Tuning an antibody against a CopY family regulator

The target is a CopY family transcriptional regulator from Streptomyces. The site spans its N-terminal segment, neighboring helices, and the loops and strand beside them.

Target sequence: MRQLGELEAEIMHRLWAWGRPATARDVLVDLSKKRPIAYSTVKTVADILHSKGMLKRHKEGRAWVYEPTCTRQQYTASQMQEALGGNPDPVGTLVSFIEQITPEEADALRSALRAAKKRSDA

Starting antibody Fv: VH: QVELVQSGAEVKKPGESLKISCKGSGYRFFFDIHGWVRQAPGKGLEWMGEIYLNVPYAEYSPSFQGQVTISADKSISTAYLQWSSLKASDTAMYYCARRAMYRTGHQYWGQGTLVTVSS VL: DIALTQPASVSGSPGQSITISCTGTSSDPGDGIDVSWYQQHPGKAPKLMIYEDSKRPSGVSNRFSGSKSGNTASLTISGLQAEDEADYYCSSLAADPSSRVFGGGTKLTVL

Co-folded model of the target and the binder:
Amino acid sequence: MRQLGELEAEIMHRLWAWGRPATARDVLVDLSKKRPIAYSTVKTVADILHSKGMLKRHKEGRAWVYEPTCTRQQYTASQMQEALGGNPDPVGTLVSFIEQITPEEADALRSALRAAKKRSDA
Amino acid sequence: QVELVQSGAEVKKPGESLKISCKGSGYRFFFDIHGWVRQAPGKGLEWMGEIYLNVPYAEYSPSFQGQVTISADKSISTAYLQWSSLKASDTAMYYCARRAMYRTGHQYWGQGTLVTVSS
Amino acid sequence: DIALTQPASVSGSPGQSITISCTGTSSDPGDGIDVSWYQQHPGKAPKLMIYEDSKRPSGVSNRFSGSKSGNTASLTISGLQAEDEADYYCSSLAADPSSRVFGGGTKLTVL
Repeated sequence: MRQLGELEAEIMHRLWAWGRPATARDVLVDLSKKRPIAYSTVKTVADILHSKGMLKRHKEGRAWVYEPTCTRQQYTASQMQEALGGNPDPVGTLVSFIEQITPEEADALRSALRAAKKRSDA
Repeated sequence: QVELVQSGAEVKKPGESLKISCKGSGYRFFFDIHGWVRQAPGKGLEWMGEIYLNVPYAEYSPSFQGQVTISADKSISTAYLQWSSLKASDTAMYYCARRAMYRTGHQYWGQGTLVTVSS
Repeated sequence: DIALTQPASVSGSPGQSITISCTGTSSDPGDGIDVSWYQQHPGKAPKLMIYEDSKRPSGVSNRFSGSKSGNTASLTISGLQAEDEADYYCSSLAADPSSRVFGGGTKLTVL
């Protein structure tokens, strides 16, 4: 199972948090508050994320503008699904997970499962 | 077992429209990305573009931007490649290929659709 | 713009090792840019042999290995066999304008 690289994650987390399209320059400005980093490095990694399917992009004037193709929650869910798919006992894994969640989380899961079943049956 | 099954071979005349399909089955990924690759007779592989089945977003190689339309129907796990007006130079084998969102290698390939455009 | 240069052909005898190169511009393929290798027999769809520079998919023989150094990727086939005779393509990400390119292909002949 492949994980996001450090700079890839820093870019994705910002774009997810901002909730709006952004340029590599926008990301650079924010990253530069913490450490020096080259524009070409940020742009290259953004274009790699685009090639991997994590970002879509469009031109505004002369610059590429990026936005995520999925939410952070959707990305996390895809990682969970890969972990289950590699497991010989995915049901047992889910049971173990459920044993660790709060009653509030369990209620939310029950509601989500009922909603998902209803959409499937419709 | 992941499979990609493409629509059958086509014989067309210049100026005609065409839409070919690539249907996937056996997927275990949350996000699917379907690419299209052209191979003219006796020539190499050319990347045409790709589409994200879960998001209405297609990306095109500059050589093919405006020349074809890539679309999808997520409900039947099918991607499409479409021409509004075929040219003789569109004669080629067309492959679909599939990858996961954060992978760059295309592990699964369709059998190819031969498109022949001649008067 | 990215171009991936491969030799047009290579040849070897059964049992030998051969290497096919794939060389890009100074920016591609570089660090963090994945290279893939595909095998294509006549009349068949391409088959992924190497992904993420050096990883083999399930079902691909360990006779196939990949490496990358600087802007050059290499596919090495050891213990060459007759069925290895095919066309081989590298593929990498393009920084601009497209997201992906293929090399021109290398015809491997087994003598």

Every structure here is predicted, and every verdict on binding is computed from those models rather than measured. Antibody residues carry H: or L: for the heavy or light chain and are numbered sequentially along each; unprefixed residues belong to the target. Each round starts from the template, the best design so far, and only improvements carry forward.

1. Q: L:Glu52 forms a salt bridge with Arg2, while L:Ser99 has no lasting contact. Should we worry about changing L:Glu52 to Trp and L:Ser99 to Gln? A: Yes, binding is predicted to worsen sharply. No reliable pose emerges. Losing the charge pair may contribute, though neither change is tested alone.

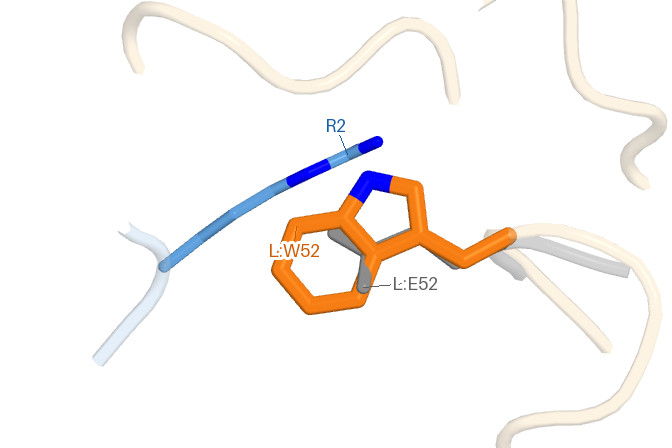
L:Glu52 to Trp near Arg2, overlaid on the template's pose, with the old side chain gray, the new orange and the target blue. The close-ups each come from a single predicted structure, whose polar contacts are dashed; the text follows the consensus of the predictions, so the two can differ.

2. Q: H:Met101 rests against Gly53, Met54 and Cys70, and L:Ile33 against Ile48. Does binding go down with H:Met101 to Ser and L:Ile33 to Tyr? A: Yes, predicted binding falls steeply. The antibody cannot be placed confidently. Serine may be too small and polar for methionine's patch, or tyrosine too bulky beside Ile48.

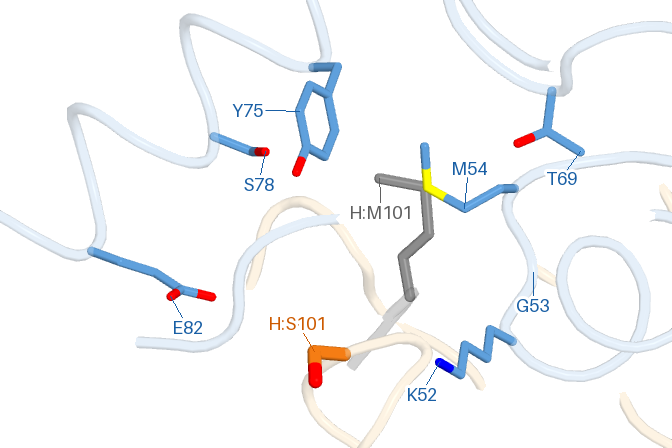
H:Met101 to Ser, overlaid on the template's pose near Gly53 and Met54.

3. Q: H:Ile33 grazes Lys52 and Gly53, H:Tyr57 hydrogen-bonds to His50 and Arg57's backbone, L:Ile33 touches Ile48, and L:Asp34 pairs with Arg2. Is combining H:Ile33 to Val, H:Tyr57 to Asp, L:Ile33 to Val and L:Asp34 to Asn a gain, a loss or neutral? A: A predicted loss. Without a trustworthy pose, contacts cannot explain it.

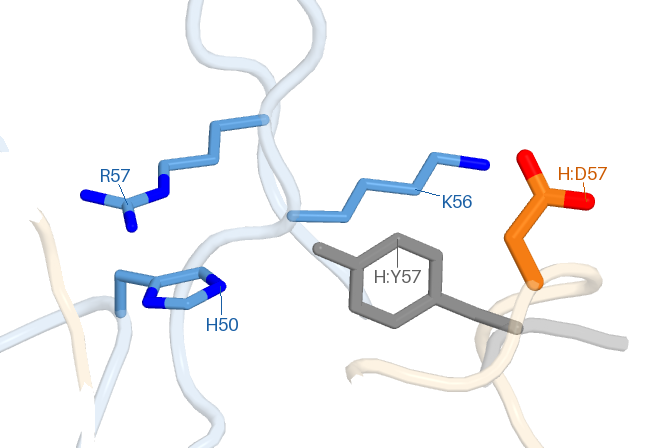
H:Tyr57 to Asp, overlaid on the template's pose near His50, Lys56 and Arg57.

4. Q: H:Glu59 touches and hydrogen-bonds to His50. Does H:Glu59 to Leu improve binding? A: No, predicted binding stays about the same, so the template keeps glutamate. Leucine still lies against His50, H:Val55 gains contact with Lys56, and H:Phe30 loses its backbone bond to Gln81. Glutamate's hydrogen bond appears dispensable.

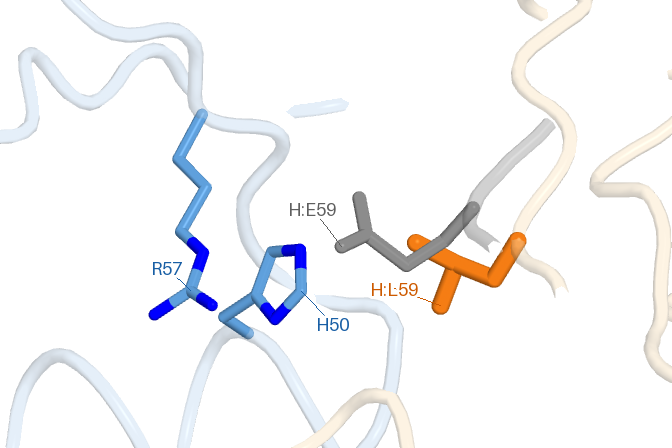
H:Glu59 to Leu beside His50 and Arg57.

5. Q: In the third heavy-chain loop, H:Met101 covers Gly53, Met54 and Cys70, and H:Thr104 meets Lys52. What happens with H:Met101 to Ala and H:Thr104 to Gln? A: Predicted binding drops a long way. The pose is uncertain, but together with round 2 this suggests that H:101 needs some hydrophobic bulk.

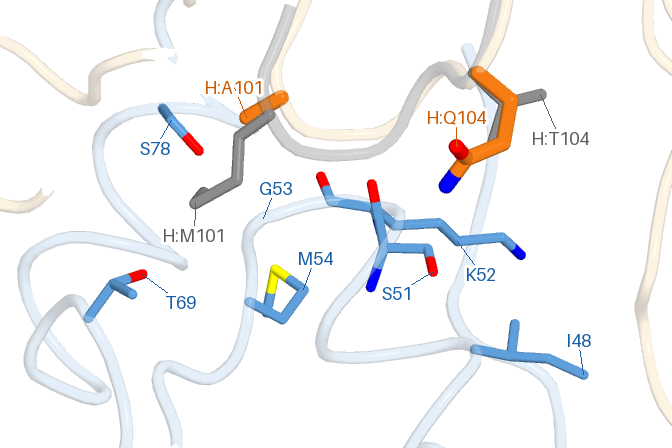
H:Met101 to Ala and H:Thr104 to Gln, overlaid on the template's pose near Lys52, Gly53 and Met54.

6. Q: L:Ala95, in the third light-chain loop, only brushes Asp47. Is L:Ala95 to Leu likely to strengthen binding? A: Yes, predicted binding improves, and this becomes the template. Leucine reaches Asp47 and Ile48, while L:Ser98 and L:Arg100 gain hydrogen bonds to Ser51. The larger side chain probably fills space against the helix and settles the loop.

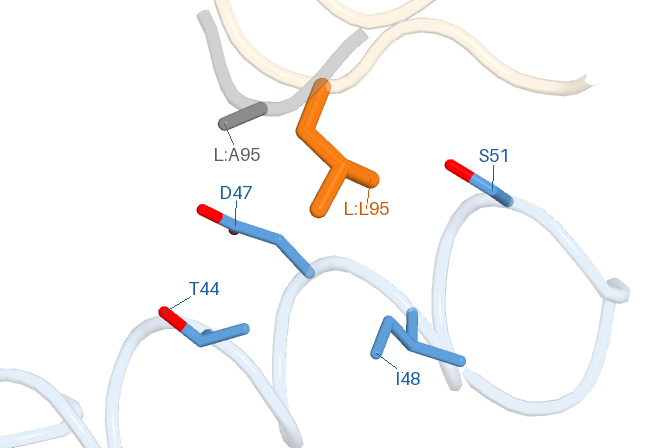
L:Ala95 to Leu beside Asp47, Ile48 and Ser51.

7. Q: H:Tyr57 now leans on Lys56, and H:Met101 on Met54 and Cys70. Should we worry about H:Tyr57 to Asp with H:Met101 to Leu? A: No, binding is predicted to improve, and both join the template. Aspartate makes no steady contact. Leucine nestles against Gly53 and Met54, and its backbone hydrogen-bonds to Arg2, although H:Phe30 and H:Phe31 lose some packing. Leucine may seat the loop better, but the credit cannot be divided.

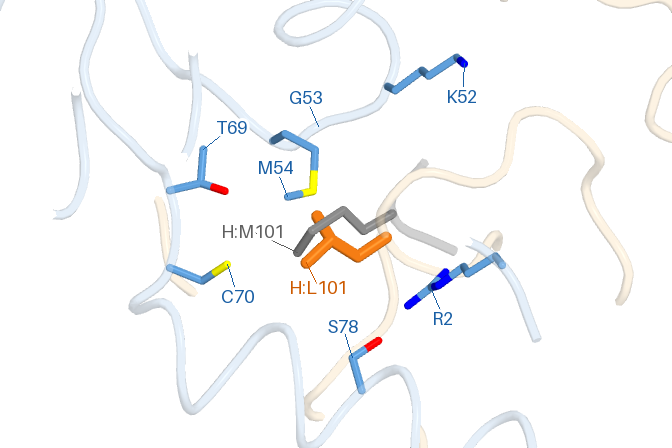
H:Met101 to Leu among Arg2, Gly53, Met54 and Cys70.

8. Q: H:Arg28 skims Gln81, H:Tyr52 touches Thr69, H:Glu59 bonds to His50, and H:Arg103 pairs with Glu82 while lying against the like-charged Arg2. Does binding go down with H:Arg28 to Gln, H:Tyr52 to Trp, H:Glu59 to Ala and H:Arg103 to Gly? A: Yes, it is predicted to fall. Glutamine's backbone bonds to Gln81 and tryptophan shifts to Gly53. The His50 and Glu82 contacts vanish, as does H:Leu101's bond to Arg2, and these losses may outweigh the gains.

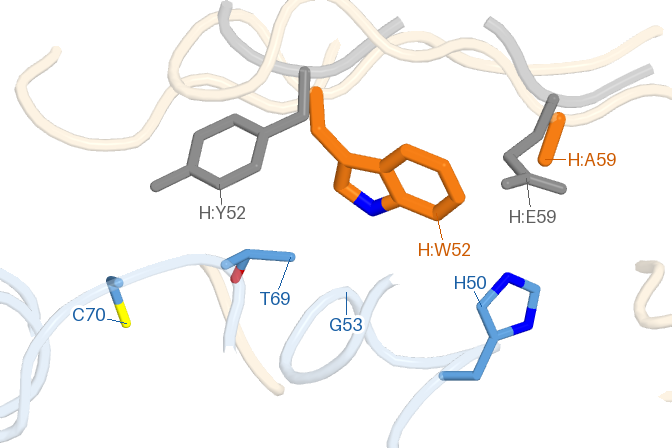
H:Tyr52 to Trp and H:Glu59 to Ala near His50, Gly53 and Thr69.

9. Q: H:Tyr27 rests on Gln81, which H:Arg28 grazes; H:Ala100 brushes Arg2 and Glu82, both engaged by H:Arg103. Is combining H:Tyr27 to Gly, H:Arg28 to Gly, H:Ala100 to Lys and H:Arg103 to Ser a gain, a loss or neutral? A: A predicted gain, and all four enter the template. The glycines and serine make only glancing contact. Lysine lies along Arg2 and Glu82 and hydrogen-bonds to Gln81, while L:Asp34 gains a salt bridge with Lys52. The loop's positive charge may be better placed, though no change is isolated.

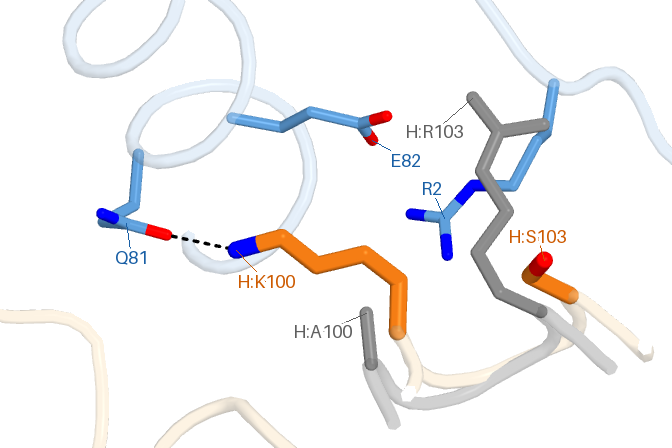
H:Arg103 to Ser and H:Ala100 to Lys near Arg2, Gln81 and Glu82.

10. Q: H:Tyr102 now nests among Arg2, Gln3, Leu4, Glu8, Lys52 and Met54, hydrogen-bonding to Glu8 and Gln3's backbone. L:Asp34 pairs with Lys52. Do H:Tyr102 to Gly and L:Asp34 to Phe improve binding? A: No, predicted binding is worse. Glycine keeps only a backbone bond to Lys52, and phenylalanine meets Ile48. Both the vacated pocket and the lost salt bridge plausibly contribute.

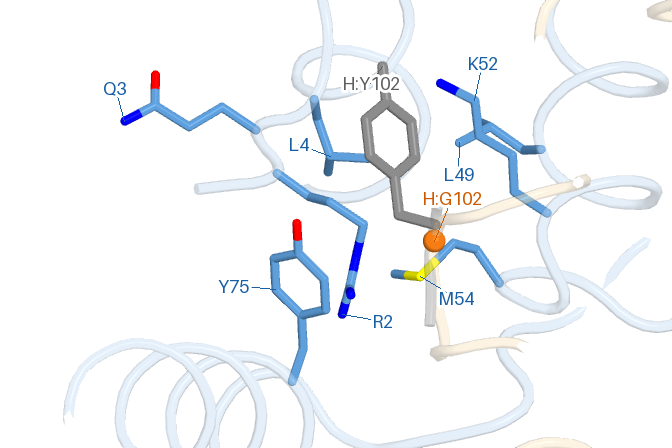
H:Tyr102 to Gly among Arg2, Gln3, Leu4, Lys52 and Met54.

11. Q: H:Tyr52 touches Thr69, H:Asn54 bonds to Gln74, H:Val55 meets Lys56 and Thr69, and H:Tyr102 fills its pocket. What happens with H:Tyr52 to Phe, H:Asn54 to Gln, H:Val55 to Asn and H:Tyr102 to Gly? A: Binding is expected to go down. Phenylalanine retains Thr69, but glutamine and asparagine scarcely reach their partners, and glycine again holds only its backbone bond. Looser contact in either loop could be responsible.

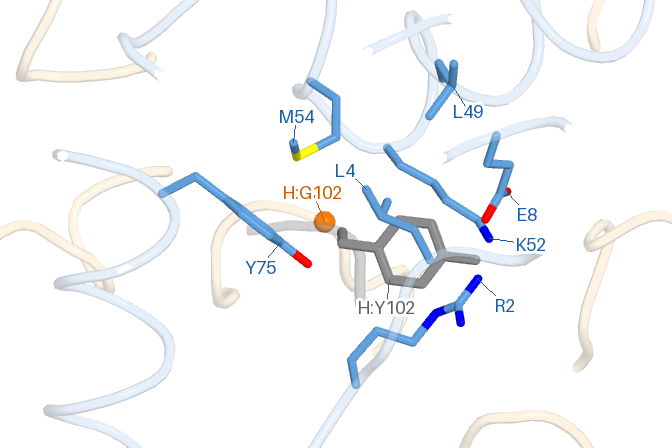
H:Tyr102 to Gly beside Leu4, Glu8, Lys52 and Met54.

12. Q: H:Asn54, in the second heavy-chain loop, hydrogen-bonds to Gln74. Is H:Asn54 to Val likely to strengthen binding? A: No, it is predicted to weaken it greatly. Valine merely grazes Thr69 and Gln74, H:Phe31 trades Gln81 for Gln74, and H:Leu101 loses Tyr75. Valine's side chain cannot hydrogen-bond, and the longer glutamine also missed this bond, so both polarity and length probably matter.

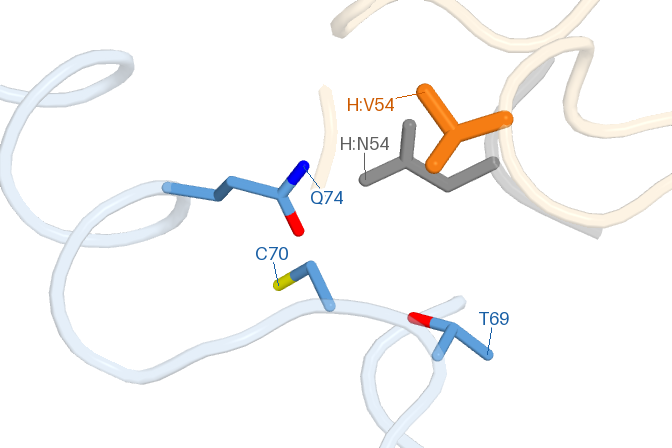
H:Asn54 to Val near Thr69, Cys70 and Gln74.

13. Q: L:Asp34 forms a salt bridge with Lys52. Should we worry about L:Asp34 to Phe on its own? A: Yes, binding is predicted to worsen. The ring lies against Ile48 and Lys52, but H:Arg99 loses its bond to Lys52's backbone, and H:Lys100 and H:Leu101 shed some packing. Hydrophobic contact seems a poor substitute for the charge pair.

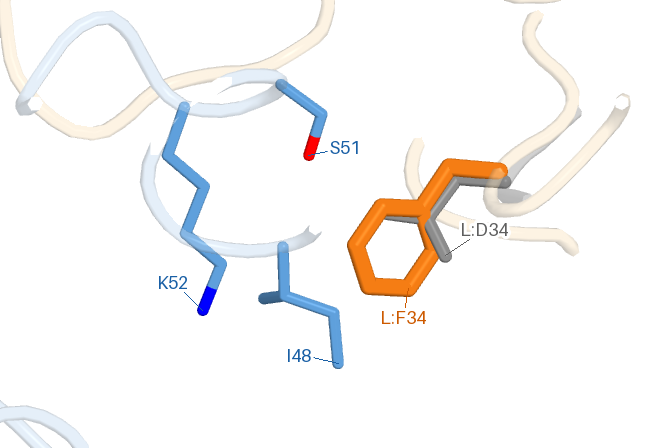
L:Asp34 to Phe near Ile48, Ser51 and Lys52, with the template overlaid on the new pose.

14. Q: H:Phe31 covers Ala77, Ser78 and Gln81; H:Leu101 touches Gly53, Met54 and Tyr75; L:Leu93 meets Ser51 and Lys52; and L:Ser98 bonds to Ser51. Does binding go down with H:Phe31 to Leu, H:Leu101 to Gln, L:Leu93 to Ile and L:Ser98 to Gly? A: Yes, the predicted drop is large. H:Leu31 shifts to Cys70 and Gln74, isoleucine keeps only Ser51, glycine loses serine's bond, and L:Asp34's salt bridge breaks. Glutamine hydrogen-bonds to Thr69 and Gly53's backbone, apparently too little compensation for such widespread disruption.

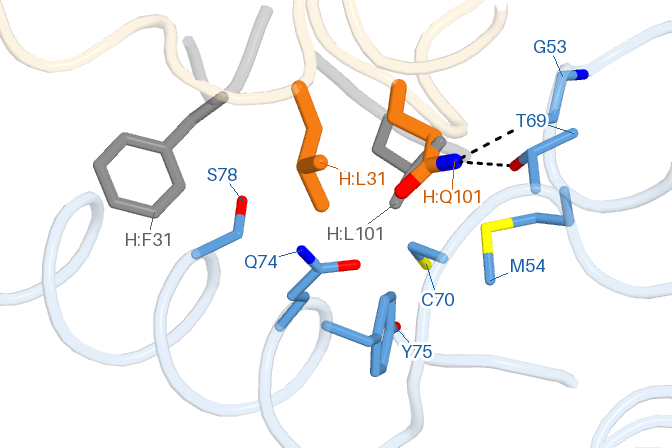
H:Leu101 to Gln and H:Phe31 to Leu near Gly53, Met54, Thr69, Cys70 and Gln74.

15. Q: H:Phe31 and H:Leu101 hold those same patches, H:Tyr52 touches Thr69, and H:Arg99 bonds to the backbone of Ser51 and Lys52. Is combining H:Phe31 to Leu, H:Tyr52 to Pro, H:Arg99 to Glu and H:Leu101 to Tyr a gain, a loss or neutral? A: A large predicted loss. No dependable pose shows why, though glutamate cannot donate arginine's hydrogen bonds, proline may distort its loop, and tyrosine may crowd leucine's space.

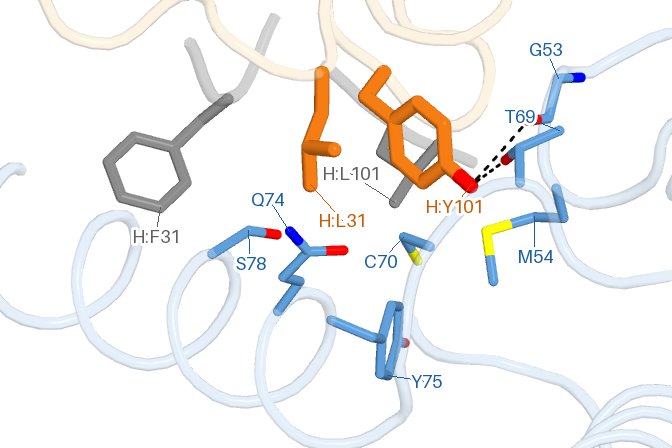
H:Leu101 to Tyr and H:Phe31 to Leu, overlaid on the template's pose near Met54, Tyr75 and Ser78.

16. Q: L:Leu93 sits against Ser51 and Lys52. Does L:Leu93 to Asn improve binding? A: No, predicted binding is worse. Asparagine touches only Ser51, and H:Arg99, L:Ser98 and L:Arg100 lose hydrogen bonds to this helix end. Leucine's shape and nonpolar bulk probably support the surrounding network.

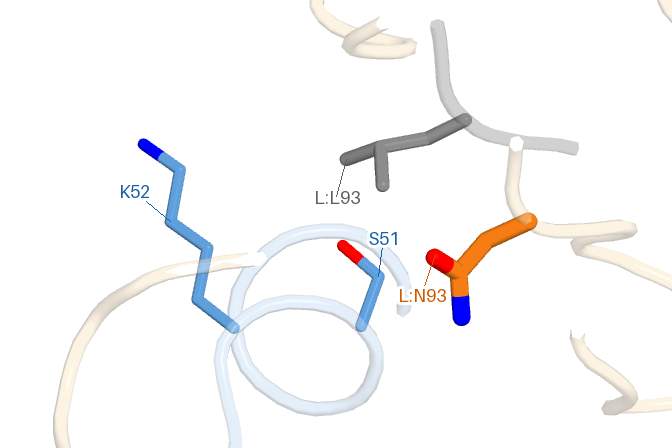
L:Leu93 to Asn beside Ser51 and Lys52.

The best design is the template from round 9, carrying H:Tyr27 to Gly, H:Arg28 to Gly, H:Tyr57 to Asp, H:Ala100 to Lys, H:Met101 to Leu, H:Arg103 to Ser and L:Ala95 to Leu. It is predicted to bind far better than the start, with moderate confidence in the modelled interface.

Final sequence: VH: QVELVQSGAEVKKPGESLKISCKGSGGGFFFDIHGWVRQAPGKGLEWMGEIYLNVPDAEYSPSFQGQVTISADKSISTAYLQWSSLKASDTAMYYCARRKLYSTGHQYWGQGTLVTVSS VL: DIALTQPASVSGSPGQSITISCTGTSSDPGDGIDVSWYQQHPGKAPKLMIYEDSKRPSGVSNRFSGSKSGNTASLTISGLQAEDEADYYCSSLALDPSSRVFGGGTKLTVL

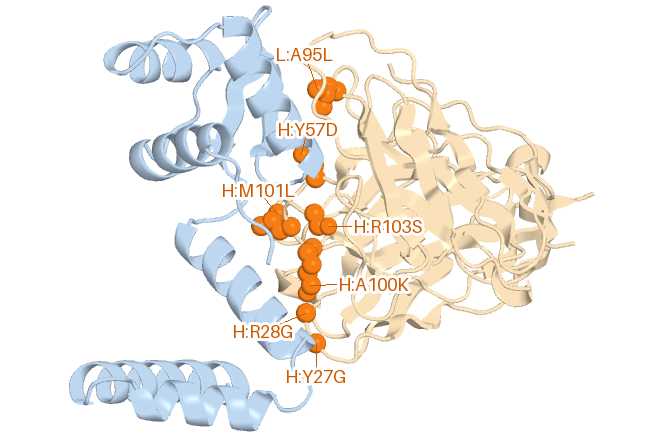
The final complex, with the target pale blue, the antibody pale orange and side chains that differ from the start as orange spheres.

So what does this target want? The predictions favor surrounding the helix that ends at Ser51 and Lys52 with leucines at L:93 and L:95 and a negative charge at L:34, while a short amide at H:54 bonds to Gln74. Single changes support each of these choices.

Combined changes and modelled contacts more tentatively favor a central role for the third heavy-chain loop: H:Arg99 donating hydrogen bonds to the target's backbone, H:Lys100 reaching Gln81 and Glu82, a medium-sized hydrophobic residue at H:101 against Met54, and H:Tyr102 filling the pocket by Leu4 and Glu8. H:Phe31 adds aromatic packing around Ser78.

The predictions argue against small, polar or oversized residues at H:101, removing the ring at H:102, and making L:93 polar. They also discourage trading the polar partners of Gln74 and Lys52 for hydrophobic side chains.